# Side-chain swaps in a nanobody against a Sel1 repeat protein

The target is a Sel1 repeat-containing protein from Colwelliaceae.

Target sequence: MNKLMSNFTLLMVLLATSFFSHSMSDKLMEIEDYNKELKAAIRLYKENNYDKALPQLELFAKRGDKMSQYIVGTMYLNGQGTPQDLAKSYAWLTVANEQKSKAWLLPLKMLEEKLPADYLKTLNVEGEKYVTLYGAKSQRLKCKNERELGSKQPIHRCKKIEVKNGHYFVDEHQTYNAMID

Starting nanobody, numbered sequentially along the chain: EVQLVESGGGLVQPGGSLRLSCAASGFSIGDILPIGWVRRAPGKGEELVARIEAYDGDTSYADSVKGRFTISADISKNTAYLQMNSLRVEDTAVYYCARISLDFFRGELVPAYWGQGTLVTVSS

The two are predicted to dock like this:
Amino acid sequence: MNKLMSNFTLLMVLLATSFFSHSMSDKLMEIEDYNKELKAAIRLYKENNYDKALPQLELFAKRGDKMSQYIVGTMYLNGQGTPQDLAKSYAWLTVANEQKSKAWLLPLKMLEEKLPADYLKTLNVEGEKYVTLYGAKSQRLKCKNERELGSKQPIHRCKKIEVKNGHYFVDEHQTYNAMID
Amino acid sequence: EVQLVESGGGLVQPGGSLRLSCAASGFSIGDILPIGWVRRAPGKGEELVARIEAYDGDTSYADSVKGRFTISADISKNTAYLQMNSLRVEDTAVYYCARISLDFFRGELVPAYWGQGTLVTVSS
């Protein structure tokens, strides 16, 4: 009698602790591993391996990486590793433009010029949702003007903040709207 | 995989005509990005001679071919065409079909080359 109750209690505790531990560890990633995996994903893109590049880069786009957000936005626009998807392209490019890179404005301007105004209104709502989920605040980026070595002009950059010694916060915000990914 | 296959080149006399075809696969030519024709002549750089947004039928032409060349598209066949009339010796080039795509490094829409091209020779 007490053995069965003890086994169920132990099982419930193990499931609870396992669930809690899994949730906490899924939100922290060592910086070295983060950078290695991000570099590998970008390399796949540069090698035109779009089928493998897109899911990996989109993972880092969801984690707030600005370059990945811009690349993924361009991949949805160009149909690289995916059929063309203007809604996802617009949403990712919107988030990427938190970095205020002048060179990244062209594809947004093109979409705003060619798409119907009522459709753009719907896309802007989705873009604001992406900023909330994947933007600098949620993904713990610090955005500031930086001077690159050898540059006379500072550039605006958004970079992840170290939140624990040697770790980044990562959260892809799994939602029903991202179920295709 | 995106592919563009050019055809219809050949030898023609000055004042003659040719029609080039570009069969696309791996994407719809009816999407928002333009498709166009780029030519390379010996000793000269690349020239975008014509482009079309098949989605809404918008076209543009280089000054060197305006009034002589006509770009068109058949979305149902996923094929673009370049009708070249009143051909001149200086139109001699390899003609490439290209998708005008976003180059993420430059942040610009640029032609992309996806085939071997088709040779057009204009000589008497």

All structures and binding outcomes here are computed, not measured.

## L109K

As a variant of the starting nanobody, our first template, L109K is a weaker predicted binder. In the binder's CDR3 loop, L109 rests against target M110. The lysine design cannot be placed reliably, but a charge plausibly suits this greasy neighbour poorly.

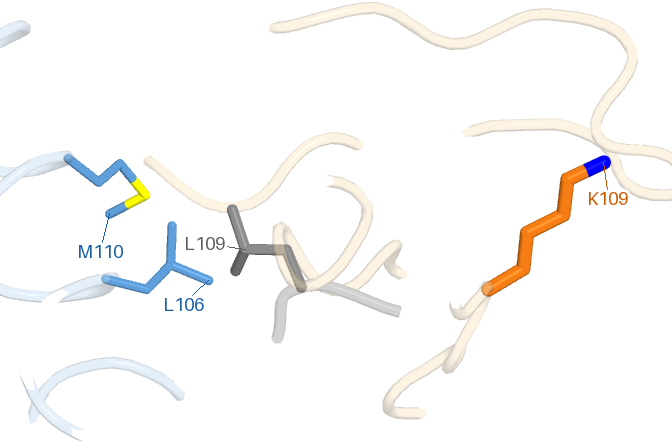
L109K laid onto the template's pose, with the old side chain gray, the new one orange, and target L106 and M110 blue. Throughout, dashed lines are the polar contacts of just the one model drawn; some don't hold up in repeat predictions, and the text doesn't count them.

## I32P

If I32P is made, the nanobody is expected to bind worse. I32, in CDR1, touches target L86 and K114, and its backbone hydrogen-bonds to target Q84. Proline restricts the backbone and removes its NH, which may disrupt this arrangement, though no dependable structure shows how.

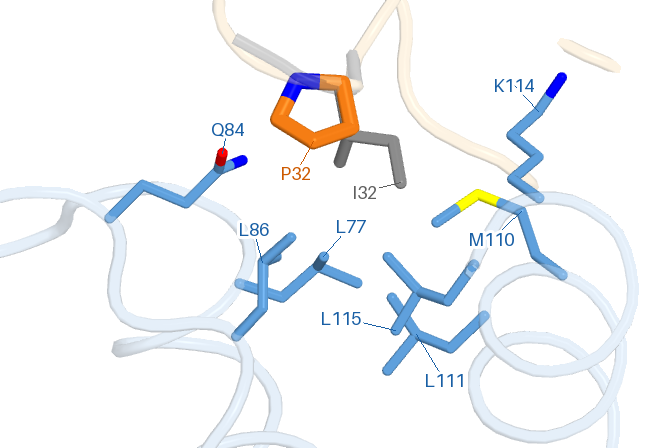
I32P laid onto the template's pose, near target Q84, L86 and K114.

## L102K

For L102K, computed binding is weaker than the template's. This CDR3 leucine lies against target T74, L77 and P107, with a backbone hydrogen bond to N78. The variant's placement is uncertain; a long, charged chain probably fits this largely nonpolar spot badly.

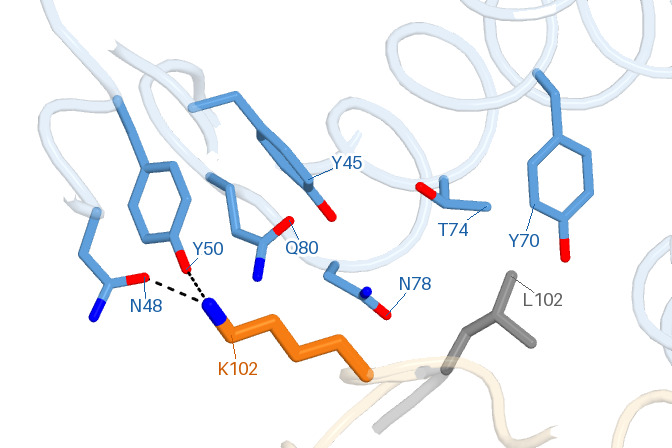
L102K with target Y70, T74 and N78.

## E53S

E53S is a far stronger predicted binder and becomes the template. In CDR2, E53 forms a salt bridge with target K114, which serine only grazes, while binder I32 gains contact with target L115. Perhaps stripping water from the glutamate costs more than its salt bridge returns.

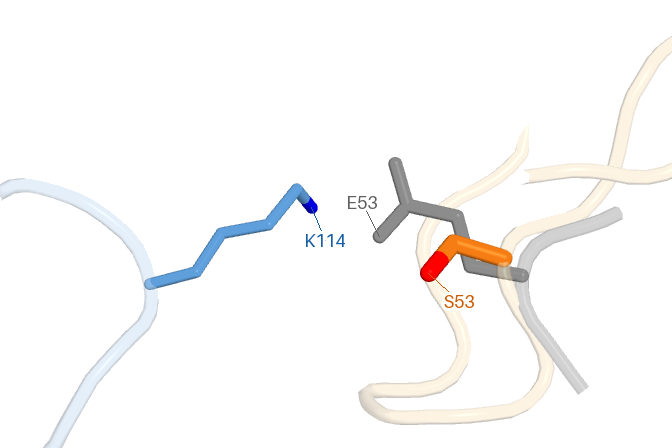
E53S beside target K114.

## Y113M

With Y113M, the nanobody is predicted to bind about equally well, so the template stays. At the end of CDR3, Y113 only brushes target Y50 and Q80, and methionine makes no lasting contact. There seems to be little to lose in this template.

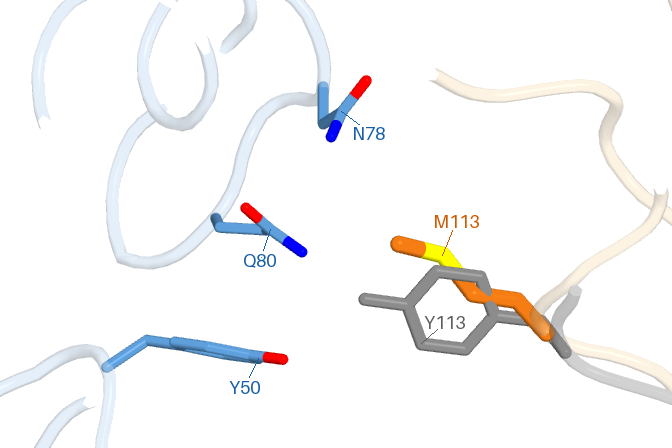
Y113M with target Y50, N78 and Q80.

## E108S

The modelled binding of E108S is on par with the template's, and the swap is not kept. Both glutamate and serine at this CDR3 position merely skim target L106, which may explain the indifference.

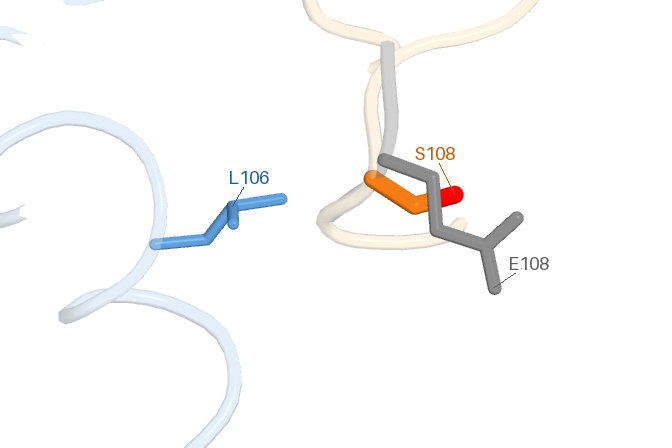
E108S beside target L106.

## L102S

L102S is a stronger predicted binder and becomes the template, joining E53S. Serine keeps the backbone hydrogen bond to target N78 and the contact with P107, but gives up T74 and L77.

Elsewhere, binder D103 gains a hydrogen bond to target Y45 as binder F104 leaves that ring. Binder I32 trades its bond to target Q84 and its contact with L115 for packing against M110 and L111. A small residue at 102 may let both loops settle more favorably.

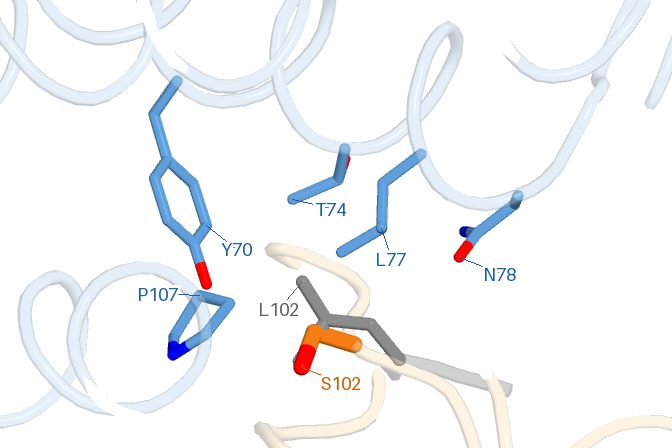
L102S among target T74, L77, N78 and P107.

## L33N

If L33N is made, predicted binding is far worse. L33, in CDR1, sits against target L77 and N78, and the asparagine design finds no convincing position. Asparagine is similar in size but polar, so lost hydrophobic packing is a likely cause.

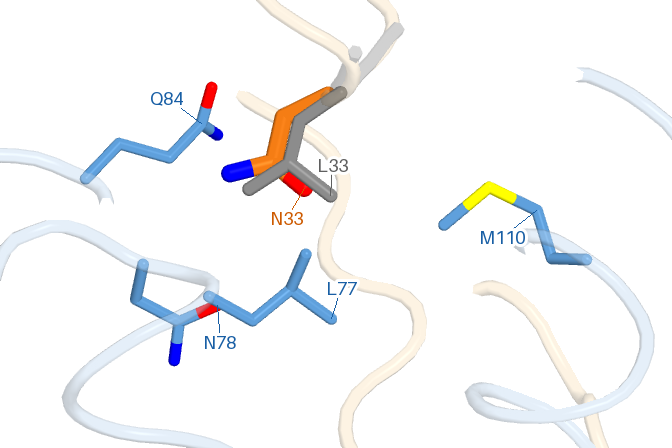
L33N laid onto the template's pose, near target L77 and N78.

## L109F

For L109F, computed binding is far weaker than the template's. Leucine here touches target L106 and M110, and the ring adds L77 and P107. However, binder I32 loses target L111, binder S102 loses target P107, and binder D103 loses its bond to target Y45. The larger ring appears to gain its contacts by displacing others.

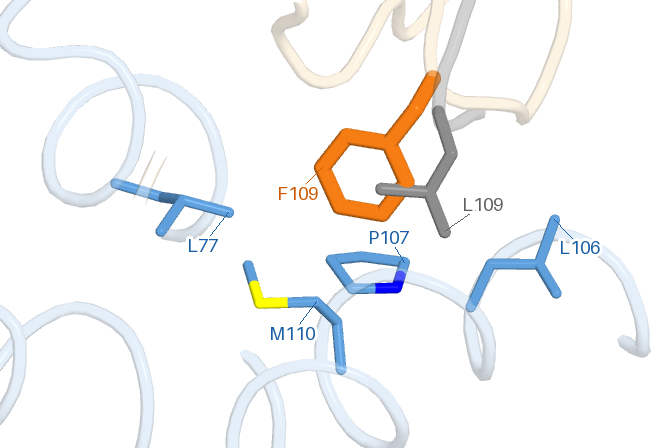
L109F among target L77, L106, P107 and M110.

## I32F

I32F is a far weaker predicted binder than the template. Isoleucine nestles among target L86, M110, L111 and K114. Phenylalanine is also hydrophobic but may be too bulky for this pocket; its own contacts cannot be assigned with confidence.

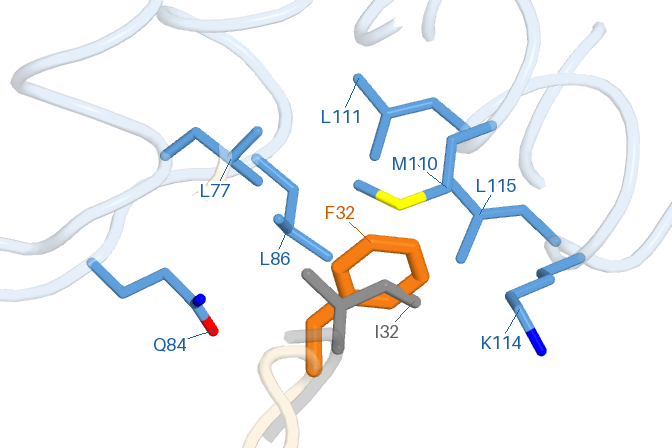
I32F with target L86, M110, L111 and K114.

## Y113N

With Y113N, the nanobody is expected to bind far worse. Y113 now hydrogen-bonds to target Q80, and the variant has no reliable bound structure. Methionine is tolerated in an earlier template lacking that bond, so either the bond now matters or the position needs a sizeable, mostly nonpolar side chain.

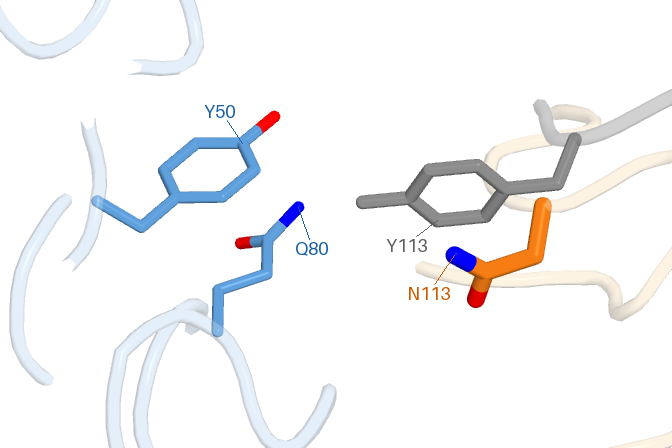
Y113N with target Y50 and Q80.

## L109I

The modelled binding of L109I falls far below the template's. Leucine meets target L106 and M110, whereas the isoleucine design's placement is unresolved. Isoleucine branches closer to the backbone. With lysine and phenylalanine also losing, the site seems to select for leucine's shape as well as its hydrophobicity.

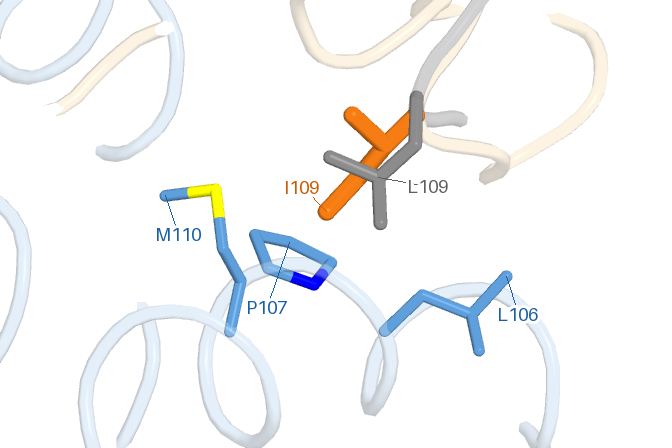
L109I near target L106, P107 and M110.

## S102R

As a variant of the template, S102R is a far weaker predicted binder. Serine touches target P107 and bonds through its backbone to target N78; arginine yields no trustworthy complex. As with lysine, length and charge are probably hard to accommodate here.

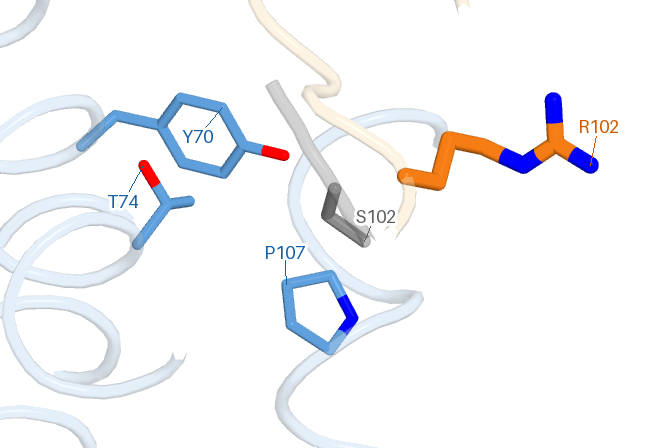
S102R with target Y70, T74 and P107.

## R99N

If R99N is made, the nanobody is predicted to bind far worse. R99, in CDR3, hydrogen-bonds to the backbone of target N78. Asparagine can also donate hydrogen bonds but is probably too short to reach, although the variant's geometry is uncertain.

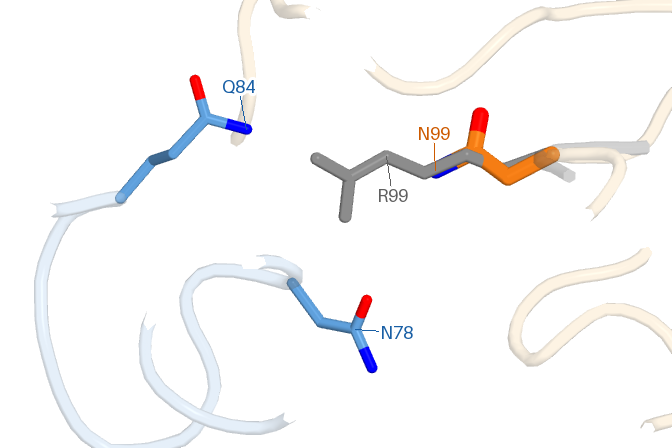
R99N laid onto the template's pose, near target N78 and Q84.

## S101I

For S101I, computed binding is stronger than the template's, and the swap is carried forward. Serine at this CDR3 position scarcely reaches target N78, while isoleucine packs against it. Contact with target M110 also passes from binder L109 to binder L33. The larger side chain plausibly fills a gap.

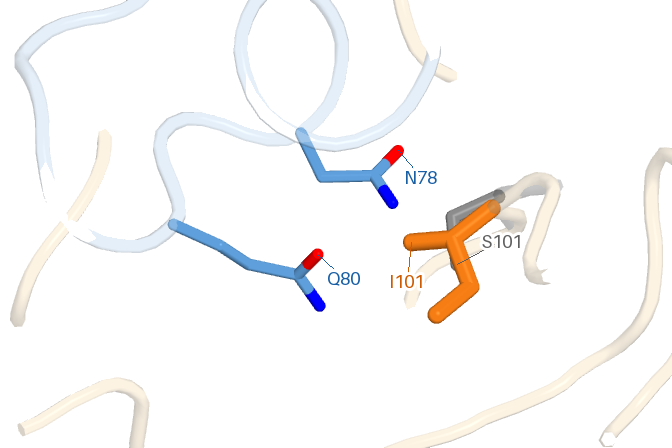
S101I beside target N78 and Q80.

## F104P

F104P is predicted to be about as effective a binder as the template, which stays. In CDR3, F104 covers target M67, Y70, I71 and W104. Proline keeps Y70 and I71 and exchanges the others for Y45 and T74.

Nearby, binder F105 gains target M67, and binder D103 loses its bond to target Y45. Binder S102 shifts from target P107 to T74, and binder I32 from target M110 to L115. Gains and losses apparently cancel.

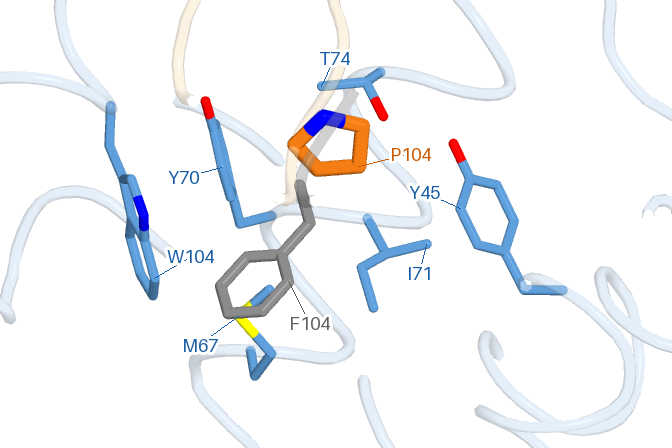
F104P among target Y45, M67, Y70, I71, T74 and W104.

## L33I

With L33I, the nanobody is expected to bind far worse. Leucine reaches target L77, N78 and M110, but isoleucine retains only L77. Although binder I32 gains target L115, binder S53 loses the hydrogen bond it makes to target K114 in the template, and binder E108 loses target Y70 and A103. Moving a branch point seems to disturb the fit well beyond CDR1.

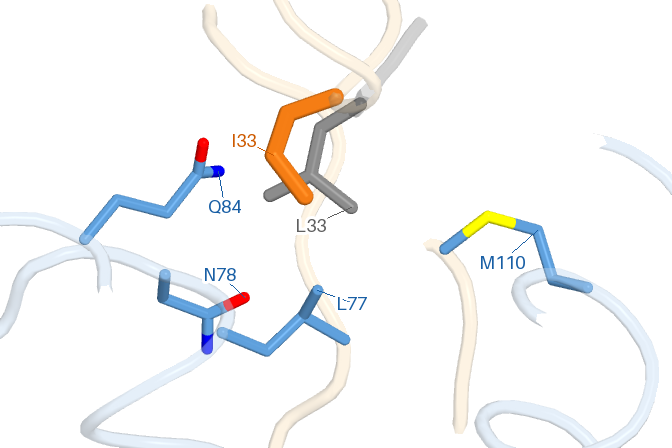
L33I with target L77, N78 and M110.

## E53S, L102S and S101I together

The best design overall carries these three swaps. Its interface is modelled with confidence, and its predicted binding is far stronger than the starting nanobody's.

Final sequence: EVQLVESGGGLVQPGGSLRLSCAASGFSIGDILPIGWVRRAPGKGEELVARISAYDGDTSYADSVKGRFTISADISKNTAYLQMNSLRVEDTAVYYCARIISDFFRGELVPAYWGQGTLVTVSS

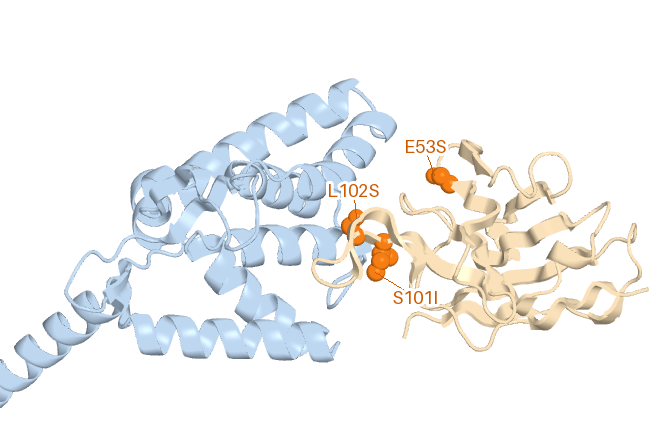
The final complex, with the target pale blue, the binder pale orange, and the side chains from E53S, S101I and L102S as orange spheres.

## What this target wants from a binder

The predictions favor precisely shaped aliphatic side chains against the target's helices: binder I32 among target L86, M110 and L111, binder L33 on target L77, and binder L109 on target L106. Every replacement tried at these positions loses, even isoleucine for leucine.

Around target N78, they favor a long hydrogen-bond donor at binder position 99, isoleucine over serine at 101, and a small serine at 102. Beside target K114, serine is preferred to glutamate at binder position 53, while binder Y55 supplies packing and D56 a salt bridge in the final model.

Binder F104 and F105 cover the hydrophobic surface around target Y45 and I71, although proline does about as well at 104 and position 105 is untested. Binder E108 and Y113 finish with hydrogen bonds to target Y70 and Q80, respectively, so their tolerance of swaps in an earlier template may not carry over.

The predictions argue against long positive side chains at binder positions 102 and 109, aromatic bulk at 32 and 109, proline at 32, and asparagine at 33, 99 or 113.